The target is the endoribonuclease MazF from Bacillota: MMRRGDVYLADLSPVQGSEQGGIRPVVIIQNDTGNKYSPTVIVAAITGRINKAKIPTHVEIEKSKYKLDKDSVILLEQIRTLDKNRLKEKLTYLSDKKMKEVNNAIDISLGLHTIRSHKA

The starting design is a 93-residue minibinder: MTKEEKEKYRKYYNAIALNLAALVLELNGIKDPEKAKEIAKDPEFQKEFKKYFPPEYIKNPMIGGPQPLLEIMQKGGLREFLLKALEKIKKSQ

Co-folded model of the target and the binder:
């Protein structure tokens, strides 16, 4: 069923007008026990790539590897909870390697661990 | 709001708390649903969590409101509580 690392289209609209309706891709970052039993899901927003400054909480994903229509960025500073009814269709899923990058970006965003990528 | 609607929103509120605790555990390599339940039920966790998810939040229709979990985690004592809980779990292994 739904699993951590899956990419769905989701309705993120708490809109004031119909013009701002935002069905956008998201990645599931909730653990799989919650994915099975909870009425809610924790996600991170995905947007088209911005070619400016890199931010440590952003994870790039290539369109060719994941069959997306454009190169994209996962925004781990934009973590939200949604009712599962907001999820529409599954688009793809991320590799274990990419999810390790996502996990590191979440950890940076939440300040739970010191980054240990130190080279002597 | 009906009694059934109140119960539904209370379940959603509790699910957000549980899923946050479970997310923090999983980021630290701990897949333990029972520990997530213990963290989410802890009175000090609930006291901090309610500051950022007040009960009236449940009355409005959007779960996952406009405020990112990142901002909630970084305010007050919620982040520090979760870090202390993680430390206790790791020491007990």
């Amino acid at each position: 069923m739904m699993r951590r690392g899956d990419v769905y289209l989701a309705d993120l609209s708490p809109v004031q007008g119909s013009e701002q309706g935002g069905i956008r891709p998201v990645v599931i970052i909730q653990n799989d026990t919650g994915n099975k039993y909870s009425p809610t899901v924790i996600v991170a927003a995905i947007t088209g790539r911005i070619n400016k400054a890199k931010i440590p909480t952003h994870v790039e994903i290539e369109k060719s590897k994941y069959k997306l229509d454009k190169d994209s960025v996962i925004l781990l500073e934009q973590i939200r909870t949604l009712d599962k009814n907001r999820l529409k269709e599954k688009l793809t899923y991320l590799s274990d390697k990419k999810m390790k990058e996502v996990n590191n970006a979440i950890d940076i965003s939440l300040g739970l661990h010191t980054i240990r990528s130190h080279k002597a | 709001m009906t009694k059934e609607e109140k119960e539904k929103y209370r379940k959603y509120y509790n699910a957000i708390a549980l899923n946050l605790a479970a997310l923090v555990l999983e980021l630290n390599g701990i897949k333990d649903p029972e520990k997530a339940k213990e963290i989410a039920k802890d009175p000090e966790f609930q006291k901090e969590f309610k500051k950022y998810f007040p009960p009236e939040y449940i009355k409005n229709p959007m779960i996952g409101g406009p405020q990112p979990l990142l901002e909630i985690m970084q305010k007050g004592g919620l982040r520090e509580f979760l870090l202390k809980a993680l430390e206790k779990i790791k020491k007990s292994q």

The binder's first helix lies across a mixed surface of the target, meeting polar Gln30, Ser38 and Asp83 as well as nonpolar Pro39, Ile42 and Ile106. A binder loop reaches target Thr81, while helices 5 and 6 meet target Ile79 and the stretch from Ser109 to Leu112. Nothing here is measured in a laboratory: structures and outcomes alike are computed.

## Mutant 1

Gly64→Gln replaces a loop glycine whose backbone hydrogen-bonds to that of target Thr81, and Pro68→Leu replaces a helix 5 proline that grazes target Ile79. This mutant should bind far less avidly than the starting design, which remains the current lead. No reliable pose emerges. Glycine and proline both have unusual backbone preferences, so the pair may distort the loop.

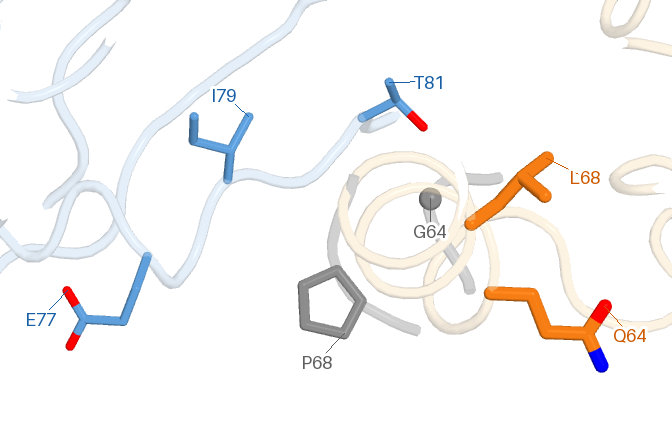
Gly64→Gln and Pro68→Leu overlaid on the earlier pose, with old side chains gray, new ones orange, and target Glu77, Ile79 and Thr81 blue. Only one of the repeated predictions is pictured each time, with dashes for its possible hydrogen bonds; some don't hold up in repeat predictions, and the text doesn't count them.

## Mutant 2

Leu27→His and Asn28→Ser alter helix 1, where Leu27 rests against target Asn103 and Ile106 and Asn28 has no lasting contact. Introducing them lowers the predicted affinity, and the binder's placement becomes uncertain. Polar histidine may suit target Ile106 less well than leucine does, although the serine could contribute.

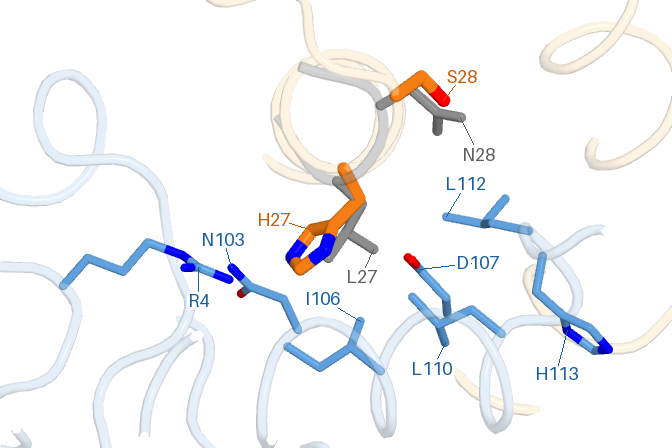
Leu27→His and Asn28→Ser near target Asn103, Ile106 and Leu112.

## Mutant 3

Gly64→Asn and Pro68→Lys revisit the positions beside target Thr81 and Ile79. Against the current lead, predicted binding is judged far worse, with no dependable pose. Two different pairs now fare alike, suggesting that the glycine, the proline or both help shape this segment.

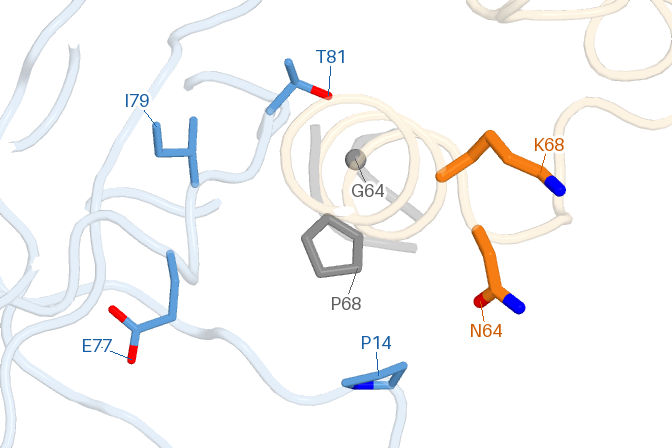
Gly64→Asn and Pro68→Lys overlaid on the earlier pose, near target Glu77, Ile79 and Thr81.

## Mutant 4

Leu18→Phe enlarges a helix 1 residue with no stable target contact. Arg79→Lys changes a helix 6 residue that hydrogen-bonds to the backbone of target Gly111. In terms of predicted binding, the pair is a large improvement, and this mutant becomes the current lead.

Phe18 lies against target Thr33, while Lys79 keeps the hydrogen bond and adds contact with target Leu112. Elsewhere, binder Lys11 and Ile16 reach target Pro39 and Thr81, respectively. Binder Asn19 trades its bond to target Thr40 for one to Asn31 and leaves Ile42, and binder Leu23 loosens from target Ile29. The aromatic ring may fill a gap and reseat helix 1, but the credit cannot be divided between the replacements.

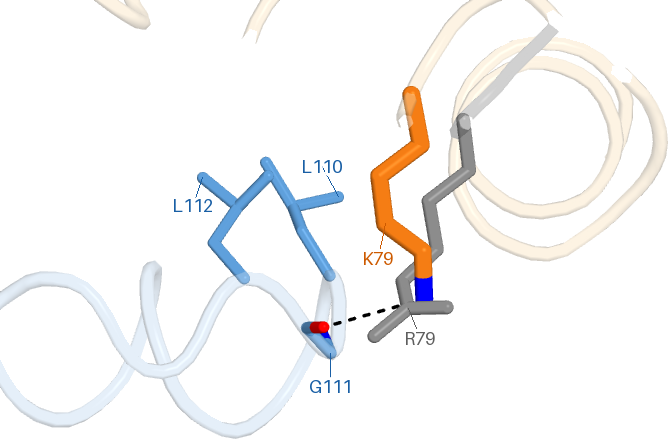
Arg79→Lys beside target Leu110, Gly111 and Leu112.

## Mutant 5

Asn19→Leu replaces an amide hydrogen-bonded to target Gln30, Asn31 and Ser38, and Leu69→Tyr enlarges a helix 5 residue resting on target Ile79. Modeling suggests that the binder loses much of its affinity, and gives no trustworthy pose. A leucine side chain cannot make those bonds, and tyrosine may crowd its nonpolar partner.

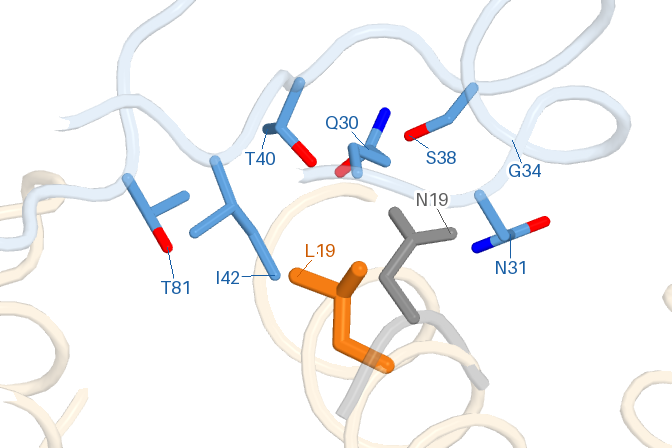
Asn19→Leu overlaid on the earlier pose, among target Gln30, Asn31 and Ser38.

## Mutant 6

Phe18→Leu removes the ring from target Thr33, while Pro66→Val changes a loop residue that brushes target Glu19, Ile79 and Arg80. The computed verdict is a severely impaired binder that cannot be placed with confidence. Lost ring packing or a looser loop could be responsible.

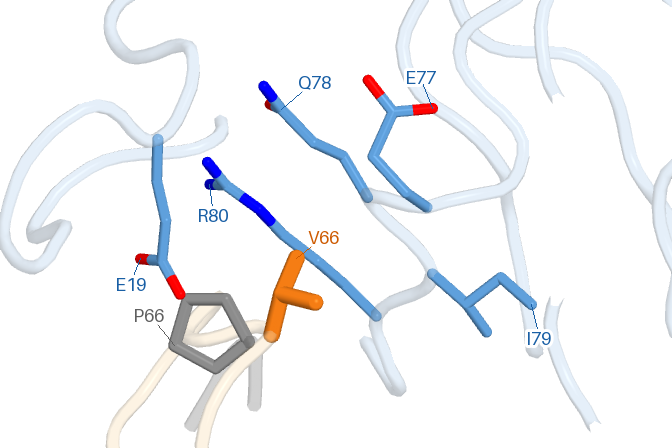
Pro66→Val near target Glu19, Ile79 and Arg80.

## Mutant 7

Leu23→Lys puts a charge where helix 1 skims target Arg4, Ile29, Ile42 and Leu110. Met62→Phe alters a loop residue lying against target Leu12 and Leu82. The mutant is expected to bind far less avidly than the current lead, and its pose is unresolved. Lysine plausibly suits neither the nonpolar neighbors nor the arginine, and a rigid ring may not fit where flexible methionine does.

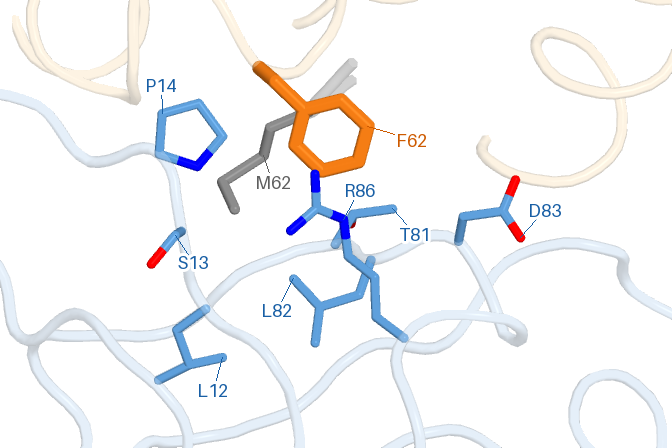
Met62→Phe overlaid on the earlier pose, near target Leu12, Leu82 and Arg86.

## Mutant 8

Met62→Asp gives up the methionine on target Leu12 and Leu82, and Pro66→Val again replaces the proline near target Ile79. Introducing both leaves predicted affinity about unchanged, and neither is carried forward.

Asp62 forms salt bridges with target Arg80 and Arg86, which may substitute for the nonpolar packing. Val66 meets target Glu77 and Gln78 and makes a backbone hydrogen bond to target Glu19. Its tolerance here points toward the loss of Phe18 as the trouble in mutant 6, unless Asp62 is masking a cost.

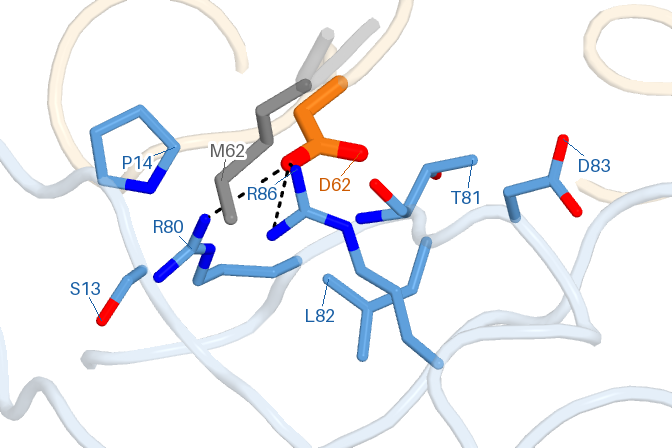
Met62→Asp near target Arg80, Leu82 and Arg86.

## Mutant 9

Glu26→Tyr replaces a helix 1 acid lying against target Arg4, and Lys79→Ala trims the side chain that engages target Gly111 and Leu112. Compared with the current lead, modeled binding is judged far worse. No pose is dependable, but losing a favorable charge pairing, the lysine's hydrogen bond or both is a reasonable explanation.

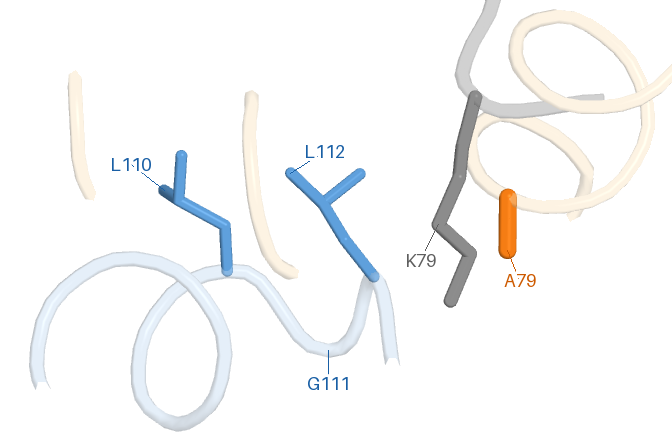
Lys79→Ala overlaid on the earlier pose, beside target Gly111 and Leu112.

## Mutant 10

Asn19→His changes the partner of target Gln30, Asn31 and Ser38. Asn28→Gln lengthens a residue that, in the current lead, hydrogen-bonds to target Thr114. For predicted binding this is a long step backward, with no credible pose. Taken with mutant 5, it suggests that position 19 needs asparagine's particular size and bonding geometry, though neither mutant changes it alone.

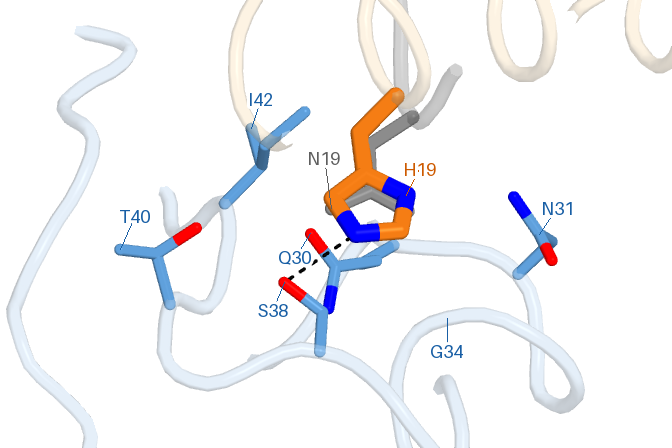
Asn19→His among target Gln30, Asn31 and Ser38.

## Mutant 11

Ala15→Leu enlarges a helix 1 residue seated on target Pro39, and Leu83→Asn alters a helix 6 residue that grazes target Leu112 and Thr114. Modeling suggests a large loss of affinity.

Leu15 still meets target Pro39, but binder Lys11 no longer does, and binder Leu23 regains target Ile29. Asn83 only skims target Gly111 through Thr114. Extra bulk may displace helix 1, or asparagine may be a poor neighbor for target Leu112.

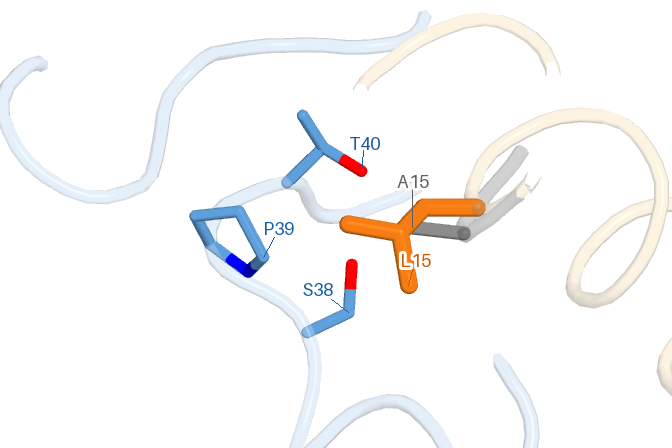
Ala15→Leu beside target Ser38, Pro39 and Thr40.

## Mutant 12

Ile16→Tyr replaces a helix 1 residue resting on target Thr40 and Thr81. Leu70→Thr shortens a helix 5 residue in light contact with target Glu77, Ser109 and Leu110. The predicted verdict is a roughly equivalent binder, so the current lead stands. Tyr16 retains target Thr81, and Thr70 still brushes target Ser109 and Leu110, which may be enough at these positions.

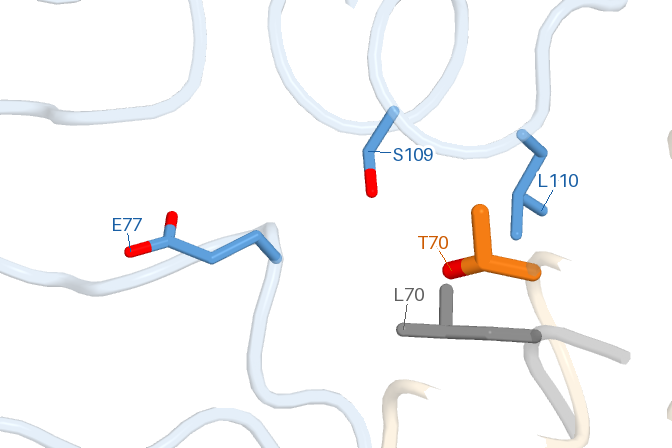
Leu70→Thr near target Glu77, Ser109 and Leu110.

## Mutant 13

Ile16→Ala shortens the side chain on target Thr40 and Thr81, and Pro66→Leu replaces the proline near target Glu19, Ile79 and Arg80. By prediction, this mutant should bind far less avidly than the current lead.

Ala16 makes no lasting contact, Leu66 merely grazes target Thr81, and binder Leu69 leaves target Ile79. Since tyrosine is tolerated at position 16, a side chain large enough to reach the target may be what matters, although the altered loop could also be responsible.

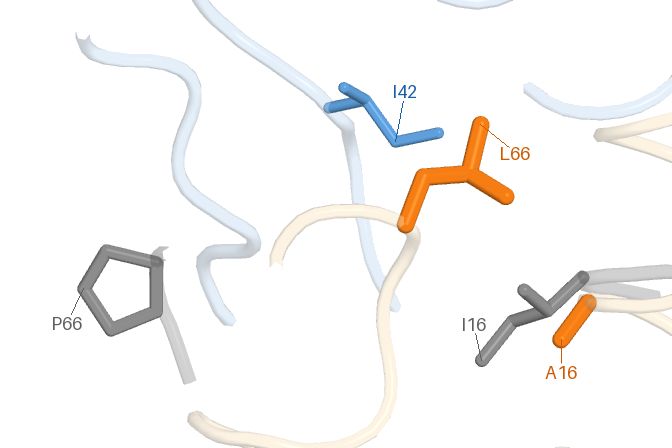
Pro66→Leu and Ile16→Ala with target Ile42, the old binder overlaid on the new pose.

## Mutant 14

Leu86→Ile and Glu87→Arg lie in helix 6, where Leu86 just reaches target Thr114 and Glu87 has no regular target partner. Introducing them increases predicted affinity, and this mutant becomes the current lead. Neither new residue holds a target contact, although binder Leu70 now settles against target Ser109. The contacts do not clearly explain the gain.

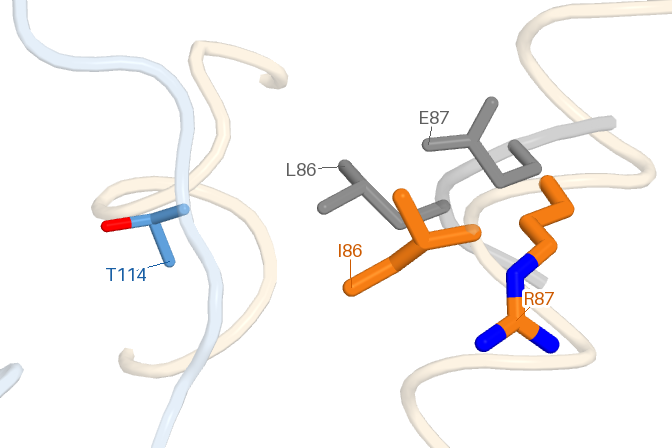
Leu86→Ile and Glu87→Arg with target Thr114.

## Mutant 15

Leu23→Gln changes a residue skimming target Arg4, Ile29 and Ile42, and Leu27→Asp changes the one resting on target Asn103 and Ile106. Against the current lead, computed binding is judged far worse, and the pose is uncertain. As in mutants 2 and 7, polar groups probably make poor cover for the target's isoleucines.

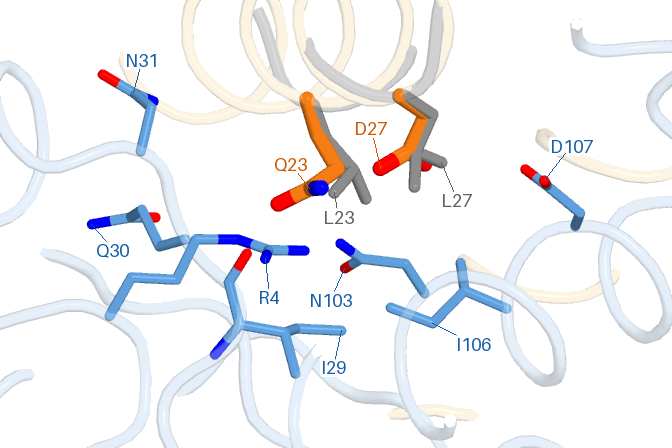
Leu27→Asp and Leu23→Gln overlaid on the earlier pose, near target Ile29, Asn103 and Ile106.

## Mutant 16

Ala15→Gly removes the methyl group on target Pro39. Ile63→Thr alters a loop residue lightly touching target Thr40 and Thr81 through Asp83. In terms of predicted binding, the pair is a step backward.

Gly15 only brushes target Ser38, Thr63 now grazes target Ser13, Pro14 and Arg86, and binder Leu23 gains packing on target Ile29. Glycine loses the proline contact and may weaken the helix, while the loop's changed contacts could add to the cost.

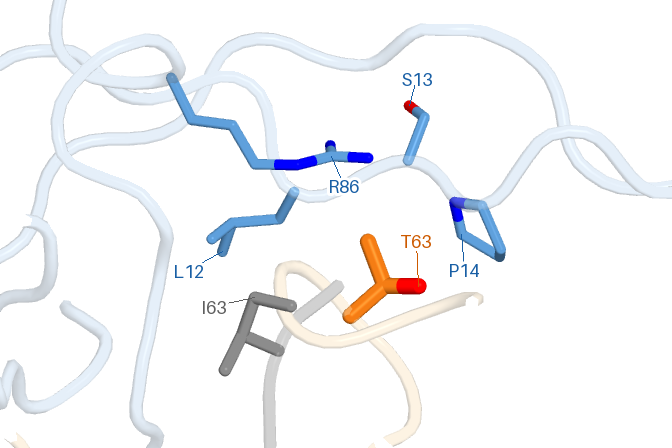
Ile63→Thr near target Ser13, Pro14 and Arg86, the old binder overlaid on the new pose.

## Mutant 17

Phe18→Ile removes the ring on target Thr33, and Leu27→Tyr adds a ring at the position facing target Asn103 and Ile106. Modeling suggests that affinity falls sharply.

Tyr27 meets target Asn103, Asp107, Leu112 and Arg116, hydrogen-bonding to both charged residues, but leaves Ile106. Ile18 has no stable contact, binder Asn19 loses its bond to target Asn31, and binder Lys79 comes off target Leu112. The new contacts apparently fail to repay these losses.

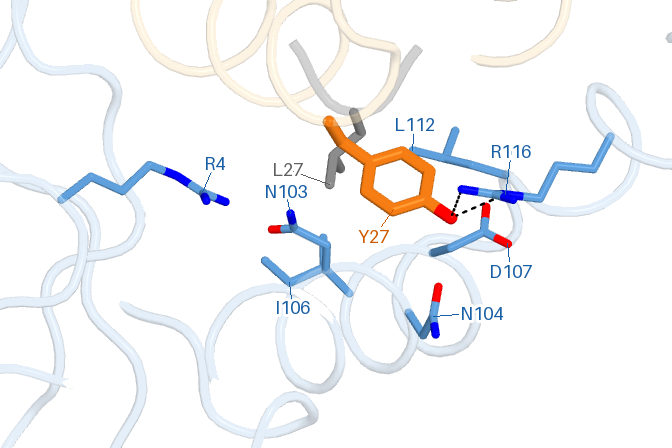
Leu27→Tyr among target Asn103, Asp107, Leu112 and Arg116.

## What the target wants from a binder

The best design overall is mutant 14, which carries Leu18→Phe, Arg79→Lys, Leu86→Ile and Glu87→Arg. It has a confidently modeled interface and is predicted to bind far better than the start.

Its sequence is: MTKEEKEKYRKYYNAIAFNLAALVLELNGIKDPEKAKEIAKDPEFQKEFKKYFPPEYIKNPMIGGPQPLLEIMQKGGLKEFLLKAIRKIKKSQ

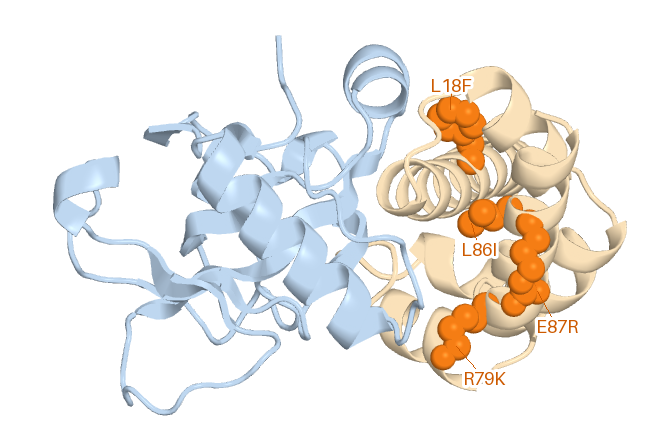
The final complex, with the target pale blue, the binder pale orange and side chains that differ from the start as orange spheres.

Because replacements come in pairs, preferences at single positions are inferences. Helix 1 carries much of the interface, and there the predictions favor alanine at 15 against target Pro39, a sizable residue at 16 on target Thr81, and phenylalanine at 18 on target Thr33. They also favor asparagine at 19 for target Gln30, Asn31 and Ser38, and leucines at 23 and 27 near the target's isoleucines. Binder Tyr12, never varied, hydrogen-bonds to target Asp83.

Beyond that helix, the favored design places Leu69 on target Ile79, Leu83 on target Leu112, and Lys79 at the backbone of target Gly111. Position 62 appears to accept either methionine for packing or aspartate for the target's arginines. The predictions disfavor polar replacements at binder positions 23 and 27, disturbance of the Asn19 hydrogen bonds, and replacing Gly64 and Pro68 together.